# Side-chain substitutions in a nanobody designed against a PadR regulator

The starting design is a nanobody (VHH) that sits against a helical surface and a nearby arginine-rich loop of its target, a PadR N-terminal domain-containing transcription regulator from Gemmatimonadaceae. All structures and outcomes described here are computational predictions, and none has been tested experimentally.

Target sequence: MPNTANELQEPAEYLPLSPQDFQVLMVLFDQPLHGYGIVKAASDGSSKPVLDLGSLYRIISRLIKRGLIQAAPVEQPSSKRQRRYYRATDLGKRVARAEAVRLRELLRSKQAELLWEKP

Starting design: QVQLQESGGGLVQPGGSLRLSCAASGSDVSKNVLGWYRQVPGKERELVATIPDDGEIYFADSARGRFTISRGNAKNTVYLQMNNLKPEDTAVYYCWSLNIWSNEPETWGQGTQVTVSS

Co-folded model of the target and the binder:
Amino acid sequence: MPNTANELQEPAEYLPLSPQDFQVLMVLFDQPLHGYGIVKAASDGSSKPVLDLGSLYRIISRLIKRGLIQAAPVEQPSSKRQRRYYRATDLGKRVARAEAVRLRELLRSKQAELLWEKP
Amino acid sequence: QVQLQESGGGLVQPGGSLRLSCAASGSDVSKNVLGWYRQVPGKERELVATIPDDGEIYFADSARGRFTISRGNAKNTVYLQMNNLKPEDTAVYYCWSLNIWSNEPETWGQGTQVTVSS
């Protein structure tokens, strides 16, 4: 049973993700984005965004070092400032899915059901 | 090991300007994100601005429109031009460096005091 690198890297070993790590991974799930685009996408529809710019590059660094995201070459005109884009790796996508399942199961627990009961 | 040395802090009246400088040495920082944080005693450091090696400059809301950040031609020096200073800008300002591609830890300078007082 020799394993590929992905089989040796079980998604559960990366969990739980911090809320900020998960948010970045989610917005990169199906599209590459540059740094400012990540912050904007993470803020969409929220009055109290989890992601702030003071932590953006630390989050990107952590996710790259863990192999969950990587640089994504995106064709850009050479006459304009080049933006660095990021995308989720195959492992990053597997980890994002596993975290989503973990959180869904947590929210289905008896303890969580008490939280939804009337005040 | 990246080493960062700030300069340019001091006492200034409200409405005044200061230019902070930070020189990086000890390692090649050409691919690092550079930036400035500040800290009021008893509070956490907060982001002021970042400038990556190749990409978008970013400012905290408190700095946007009043401060500018730039990088020297050799990419080993970063500057923070602070205009229209207010008493709430009083803090220790720290230069900061991060290589997002390596296992090296982020690096901080020793800090330079900025005091805005009449």

Residues are numbered sequentially along each chain, not by an antibody scheme. On the helical surface, the target's Tyr57 is surrounded by the binder's Val33 (CDR1), Pro52 (CDR2), Leu98 and Ile100 (both CDR3). Framework residues Tyr37 and Leu47 meet the target's Gly54, while the binder's Tyr58 lies against target Tyr36 and Leu53. Further along, the binder's Trp101 rests on target Ile64, Ala71 and Arg84. The binder's Asp53, Glu56 and Glu106 form salt bridges with the target's Arg84, Arg83 and Arg58, respectively.

Each variant is made from, and compared with, the best design so far, called the working design.

## 1. Pro52 to Ala

Changing Pro52 to Ala in CDR2 improves predicted binding. Both residues pack against the target's Tyr57, and the gains appear nearby: the binder's Asp54, Glu56 and Tyr58 acquire hydrogen bonds to the backbone of target Arg84, Tyr36 and Gly35, respectively. Removing the proline ring may let CDR2 settle more closely against the target. The working design takes on Ala52.

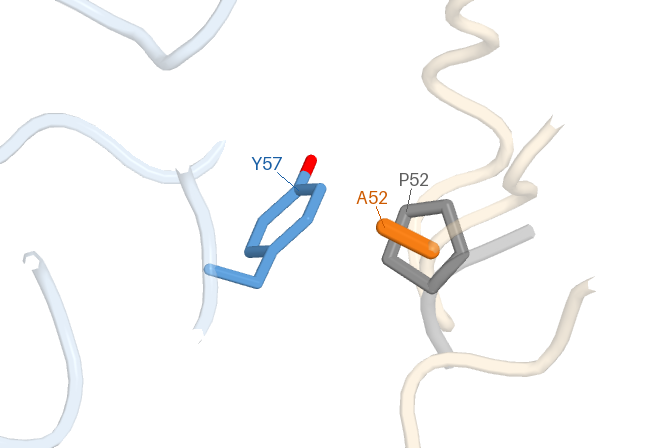
Pro52 to Ala beside the target's Tyr57, with the old side chain in gray, the new one in orange and target residues in blue. These views use one predicted model apiece and draw its polar contacts as dashes; only those that persist from model to model count as bonds in the text.

## 2. Asp54 to Glu

With Asp54 changed to Glu in CDR2, predicted affinity is higher. Aspartate hydrogen-bonds to the backbone of the target's Arg84, whereas the longer glutamate packs against that arginine and forms a salt bridge. The charge pairing appears to outweigh the loss of Ala52's packing on target Tyr57 and of Glu56's hydrogen bond to target Tyr36. Glu54 is carried forward.

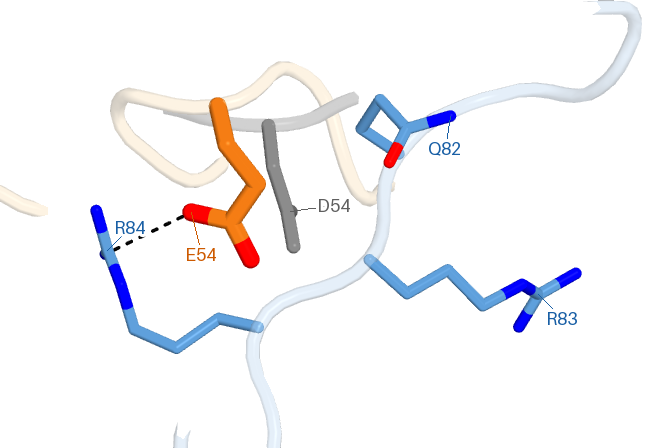
Asp54 to Glu, with the target's Gln82, Arg83 and Arg84.

## 3. Val33 to Leu, Ala52 to Leu and Tyr58 to Phe

Combining Val33 to Leu in CDR1 with Ala52 to Leu and Tyr58 to Phe in CDR2 gives a much poorer predicted binder. Both leucines pack on the target's Tyr57. Phenylalanine keeps most of the tyrosine's packing, but loses contact with target Leu56 and the hydrogen bond to the backbone of target Tyr36. The missing hydroxyl or crowding around Tyr57 could be responsible, but the effects cannot be separated.

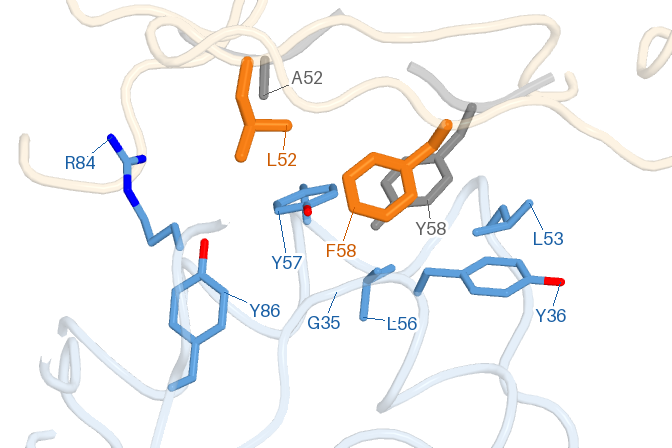
Tyr58 to Phe and Ala52 to Leu, with target residues including Tyr36, Leu53, Leu56 and Tyr57.

## 4. Gly55 to Arg, Phe59 to Tyr and Leu98 to Ile

Together, Gly55 to Arg and Phe59 to Tyr in CDR2 and Leu98 to Ile in CDR3 are predicted to destabilize the complex strongly. Arg55 hydrogen-bonds to the backbone of the target's Arg81 but brings positive charge close to target Arg83, and the Glu54 salt bridge disappears. Residue 98 shifts from target Tyr57 to Arg58 and Ser61, while residue 59 still only grazes target Leu53. Charge repulsion is plausible, though no substitution is tested alone here.

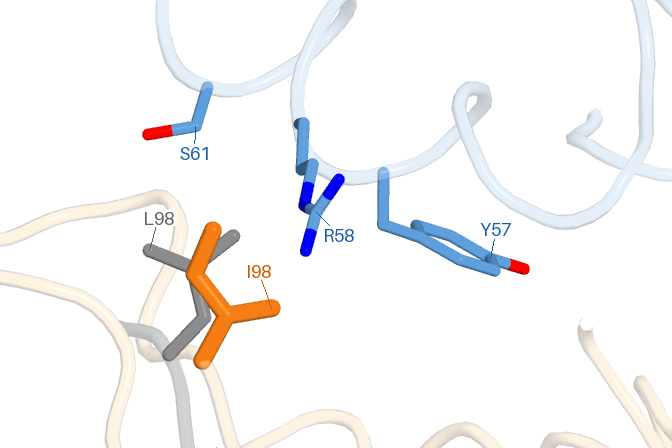
Leu98 to Ile, with the target's Tyr57, Arg58 and Ser61.

## 5. Glu106 to Asp

Shortening Glu106 to Asp in CDR3 greatly reduces predicted binding. The salt bridge to the target's Arg58 survives, and Glu54 even gains a hydrogen bond to the backbone of target Arg84, so the contacts do not explain the result. Keeping the charge is evidently not enough, and the working design retains glutamate.

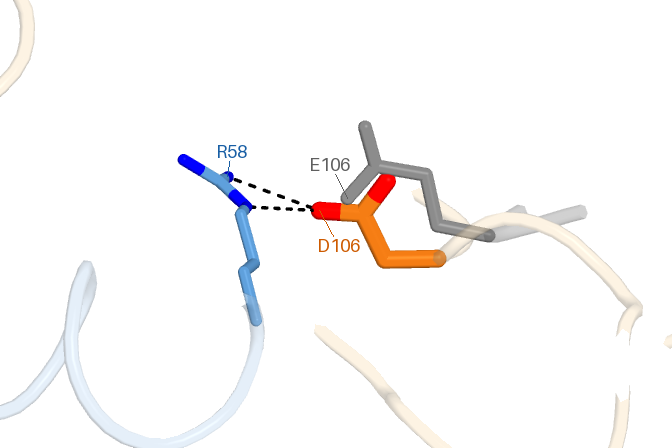
Glu106 to Asp, with the target's Arg58.

## 6. Gly55 to Leu

Gly55 to Leu, in CDR2, lowers predicted affinity. Glycine only brushes the target's Arg81, whereas leucine packs on both Arg81 and Arg83 and makes a backbone hydrogen bond to the latter. However, the binder's Glu54 and Trp101 both lose their hold on target Arg84. The new contacts seem to cost more valuable ones, and the substitution is set aside.

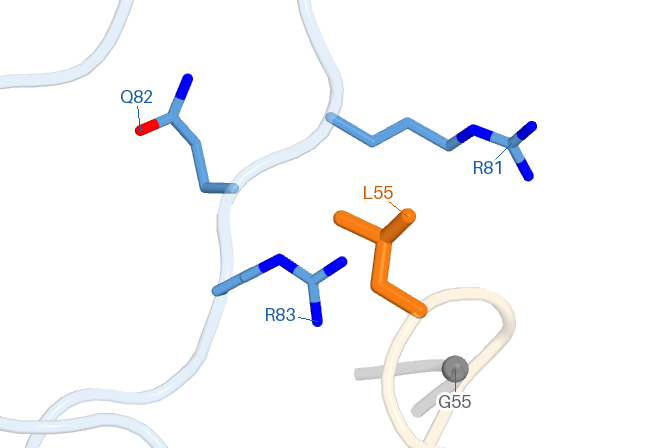
Gly55 to Leu near the target's Arg81, Gln82 and Arg83, with the old binder superimposed on the new pose.

## 7. Glu106 to Trp

Replacing Glu106 with Trp in CDR3 yields a far poorer predicted binder. The complex can no longer be modelled with confidence, so there are no new contacts to interpret. A bulky, neutral indole cannot reproduce the salt bridge to the target's Arg58. Taken with the aspartate variant, this suggests that both charge and reach matter here.

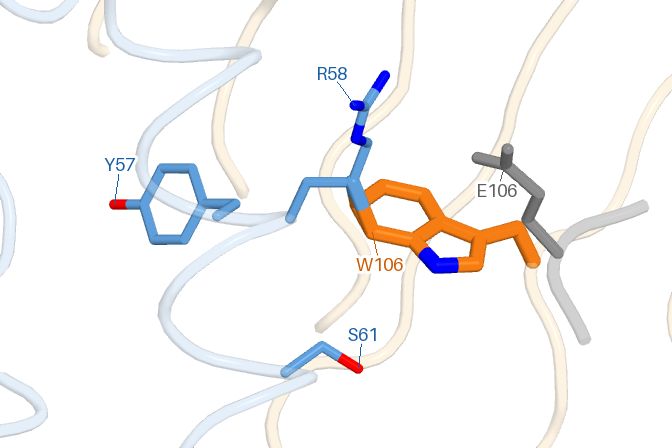
Glu106 to Trp, with the target's Tyr57, Arg58 and Ser61.

## 8. Ile57 to Thr

Predicted binding is reduced when Ile57 is changed to Thr in CDR2. The isoleucine has no consistent contact with the target, and threonine only skims target Tyr36, while the binder's Glu56 gains packing on target Arg83. Nothing in these contacts accounts for the decline. Isoleucine, which stays, may help support the shape of CDR2.

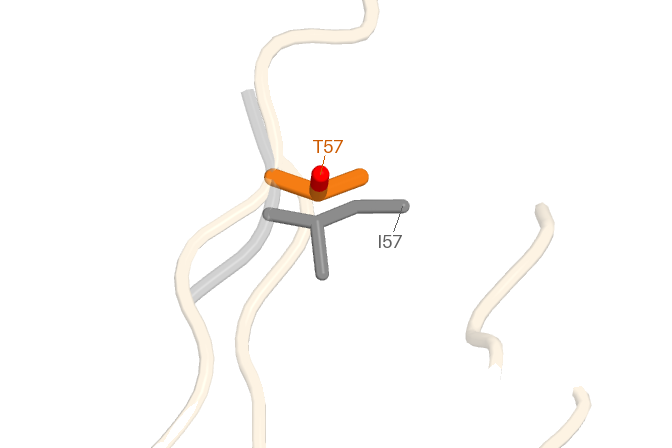
Ile57 to Thr, with no target residue near enough to be drawn.

## 9. Gly55 to Tyr

Gly55 to Tyr, in CDR2, is predicted to destabilize the complex substantially. Tyrosine packs on the target's Arg81 and makes a backbone hydrogen bond to it, but the salt bridges from Glu54 to target Arg84 and from Glu56 to target Arg83 are both lost. A new hydrogen bond from Glu56 to target Tyr57 does not appear to compensate. With glutamate at 54, each replacement of Gly55 has coincided with loss of that glutamate's salt bridge.

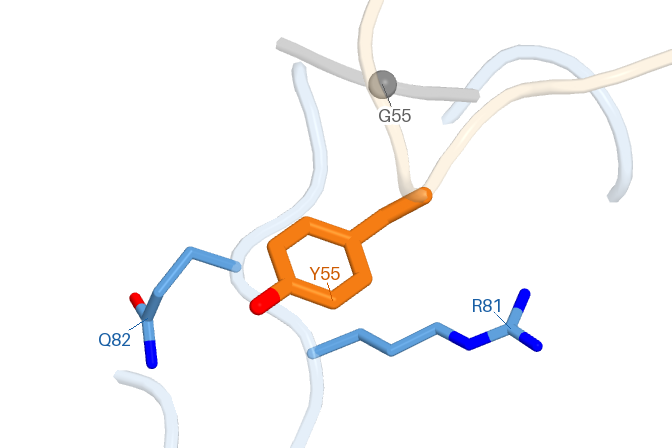
Gly55 to Tyr, with the target's Arg81 and Gln82.

## 10. Ile100 to Tyr

With Ile100 changed to Tyr in CDR3, predicted affinity is much lower. Isoleucine nestles among the target's Tyr57, Ser61, Ile64 and Tyr86, whereas the variant has no reliably predicted placement. This largely hydrophobic site probably suits a compact, branched side chain better than a long aromatic one with a polar tip.

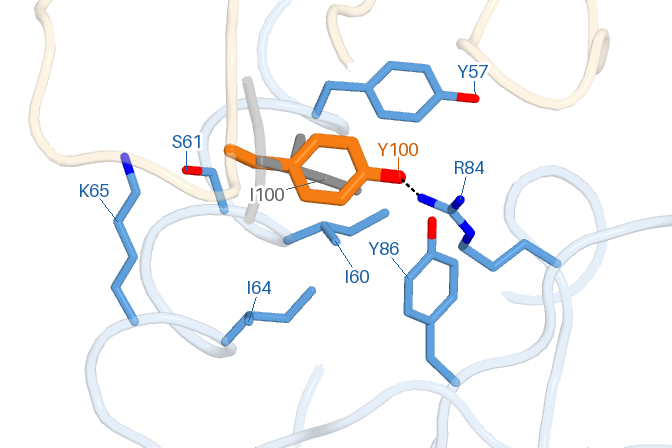
Ile100 to Tyr, among target residues including Tyr57, Ser61, Ile64 and Tyr86.

## 11. Tyr58 to Arg

Substituting the binder's Tyr58 with Arg in CDR2 sharply reduces predicted binding. Tyrosine packs against the target's Gly35, Tyr36, Leu53, Leu56 and Tyr57 and hydrogen-bonds to the backbone of Tyr36. Arginine makes only glancing contact with target Tyr36, Val39 and Leu53. The Glu56 salt bridge to target Arg83 and the Tyr37 hydrogen bond to target Arg58 also disappear. A flexible, charged chain seems a poor replacement for a ring on this mostly nonpolar patch.

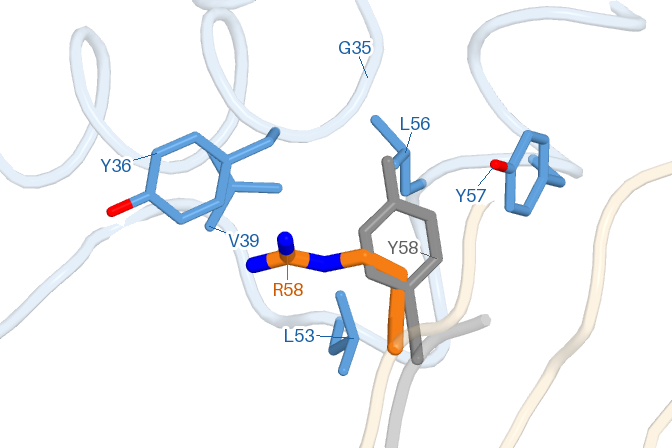
The binder's Tyr58 to Arg, with target residues including Tyr36, Val39, Leu53 and Tyr57.

## 12. Asp53 to Ser

Asp53 to Ser, in CDR2, makes a poorer predicted binder. Aspartate forms a salt bridge with the target's Arg84, while the short, neutral serine has no lasting contact. The binder's Glu56 also gives up its salt bridge to target Arg83 and gains a hydrogen bond to the backbone of target Tyr36. Weaker charge pairing with the arginine loop is the likely cause, and Asp53 is kept.

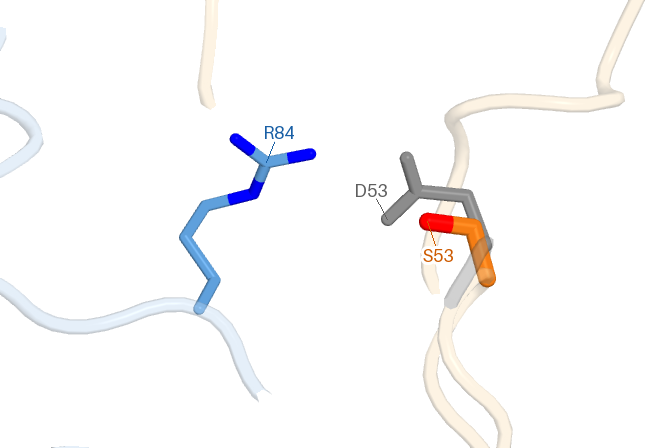
Asp53 to Ser, with the target's Arg84.

## 13. Thr50 to Met, Glu54 to Asp and Gly55 to Leu

Thr50 to Met, Glu54 to Asp and Gly55 to Leu, all in CDR2, are together predicted to stabilize the complex. Threonine scarcely reaches the target's Tyr57, but the longer, nonpolar methionine packs on both Tyr57 and Leu53. Asp54 lacks the glutamate's salt bridge, yet packs on target Arg83 and Arg84 and makes hydrogen bonds involving the backbone with Arg81 and Arg84. Leu55 only brushes target Arg81. Elsewhere, Glu56 gains a salt bridge to that arginine, while the binder's Ala52 packs on target Tyr57 and its Tyr58 hydrogen-bonds to it.

Leu55 alone reduced predicted binding, and Asp54 reverses an earlier gain, so either their effects depend on context or Met50 outweighs them. None can be credited individually, and all three enter the working design.

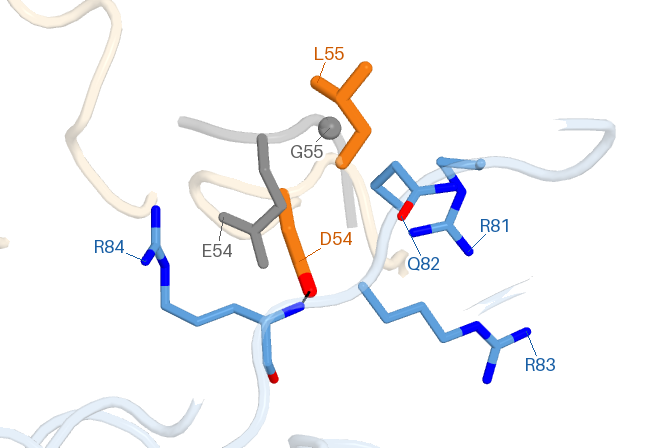
Glu54 to Asp and Gly55 to Leu, with the target's Arg81, Gln82, Arg83 and Arg84.

## 14. Asp53 to His, Ile100 to Leu and Glu106 to Pro

Predicted affinity is far lower with Asp53 to His in CDR2 plus Ile100 to Leu and Glu106 to Pro in CDR3. No dependable pose emerges. The substitutions remove the acids that pair with the target's Arg84 and Arg58, and reshape the side chain lying between target Tyr57 and Ile64. With so much changed, the result says little about leucine at 100 by itself.

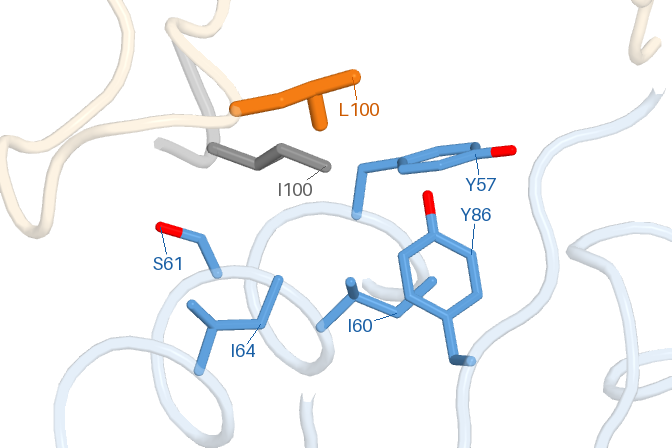
Ile100 to Leu among target residues including Tyr57, Ile64 and Tyr86, with the variant superimposed on the earlier design's pose.

## 15. Leu55 to Gly, Trp101 to Tyr and Glu106 to Asp

Leu55 to Gly in CDR2, with Trp101 to Tyr and Glu106 to Asp in CDR3, greatly reduces predicted binding. Tryptophan spans the target's Ile64, Ala71 and Arg84, but the smaller tyrosine reaches only Ile64. Asp106 keeps the salt bridge to target Arg58 without the glutamate's packing. Residue 55 remains peripheral, although Glu56 loses its salt bridge to target Arg81. Since Asp106 was already costly alone, the share due to the others is uncertain.

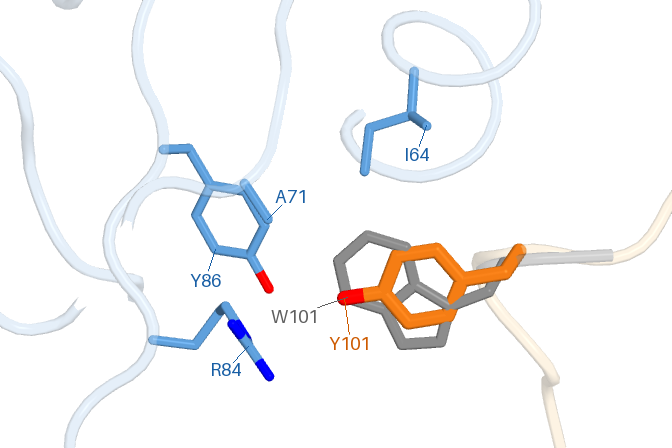
Trp101 to Tyr, with the target's Ile64, Ala71, Arg84 and Tyr86.

## 16. Asp54 to Asn, Tyr58 to Trp and Ile100 to Gly

The variant carrying Asp54 to Asn and Tyr58 to Trp in CDR2 and Ile100 to Gly in CDR3 is a much poorer predicted binder. Its position on the target is too uncertain to assign contacts. It removes a negative charge beside the target's arginine loop, enlarges the ring next to target Tyr36, and strips away the side chain that met target Ile64 and Tyr86. Any of these could contribute.

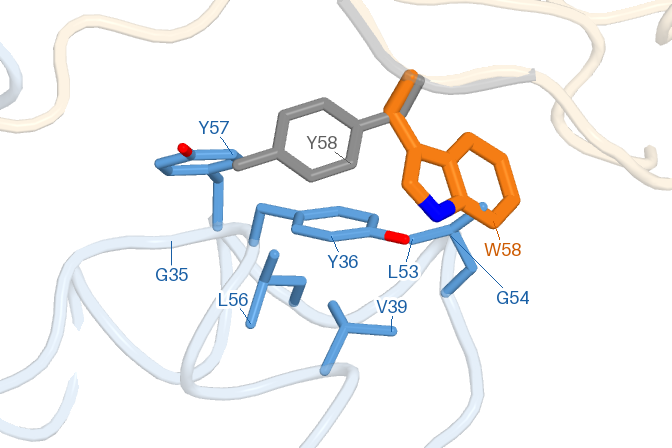
Tyr58 to Trp near target residues including Tyr36, Leu53 and Tyr57, with the variant superimposed on the earlier design's pose.

## 17. Val33 to Pro

Val33 to Pro, in CDR1, is predicted to destabilize the complex markedly. Proline still packs on the target's Tyr57, but packing is lost elsewhere: binder Met50 from target Leu53, binder Tyr58 from target Tyr36, and binder Trp96 from target Arg58. Proline restricts the backbone and lacks an amide hydrogen, so it may distort the surface supporting these residues. Valine is retained.

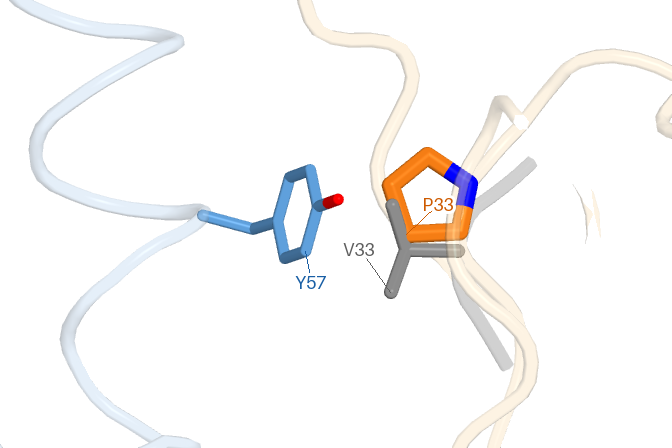
Val33 to Pro, with the target's Tyr57.

## 18. Met50 to Gln

Changing Met50 to Gln in CDR2 lowers predicted affinity considerably. Glutamine still packs on the target's Tyr57, but trades methionine's packing on target Leu53 for a hydrogen bond to its backbone. The binder's Tyr58 also loses its hydrogen bond to target Tyr57. As the two side chains are similar in length, nonpolar character seems to matter here, and methionine stays.

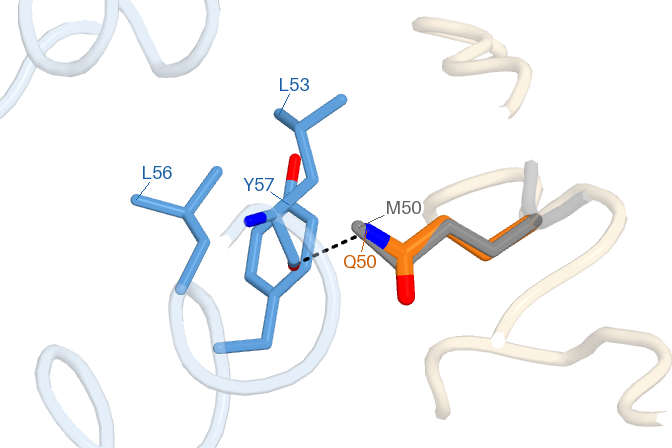
Met50 to Gln, with the target's Leu53, Leu56 and Tyr57.

## The best design and what the target favors

The best design overall is variant 13, a far better predicted binder than the starting design, with a confidently modelled interface. Its net substitutions are Thr50 to Met, Pro52 to Ala and Gly55 to Leu, since position 54 has returned to aspartate.

Final design: QVQLQESGGGLVQPGGSLRLSCAASGSDVSKNVLGWYRQVPGKERELVAMIADDLEIYFADSARGRFTISRGNAKNTVYLQMNNLKPEDTAVYYCWSLNIWSNEPETWGQGTQVTVSS

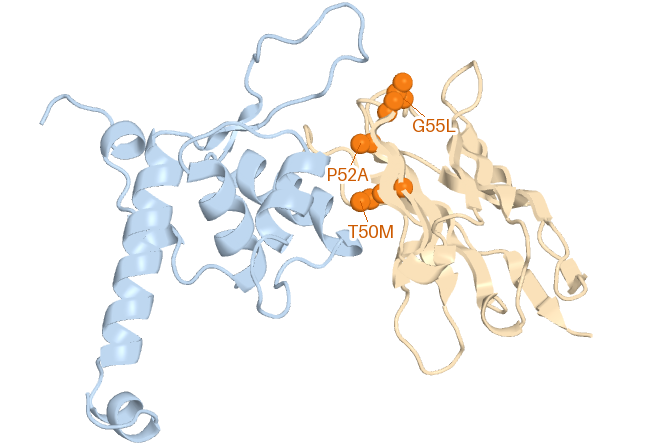
The whole final complex, with the target in pale blue, the binder in pale orange and the side chains that differ from the start as orange spheres.

On the helical surface, the predictions favor closely fitted, nonpolar side chains around the target's Tyr57 and Leu53: valine at binder position 33, methionine at 50, a small alanine at 52 and isoleucine at 100. Tyrosine at 58 supplies both a ring for packing and hydrogen bonds. Leu98 and Trp101 extend the contact surface, although neither is varied alone, and framework residues Tyr37 and Leu47 contribute without being tested.

Opposite the target's arginines, the predictions favor acids. Asp53, Asp54 and Glu56 face the loop from Arg81 to Arg84, with the choice of aspartate or glutamate at 54 apparently depending on its neighbors. Target Arg58 is best matched by the full length of glutamate at 106.

The predictions argue against removing these acids and, probably, against adding positive charge beside the loop. They also disfavor proline at 33, glutamine at 50, threonine at 57, arginine at 58 and tyrosine at 100. Bulk at 55 calls for particular care, because the contacts it gains can come at the expense of neighboring salt bridges.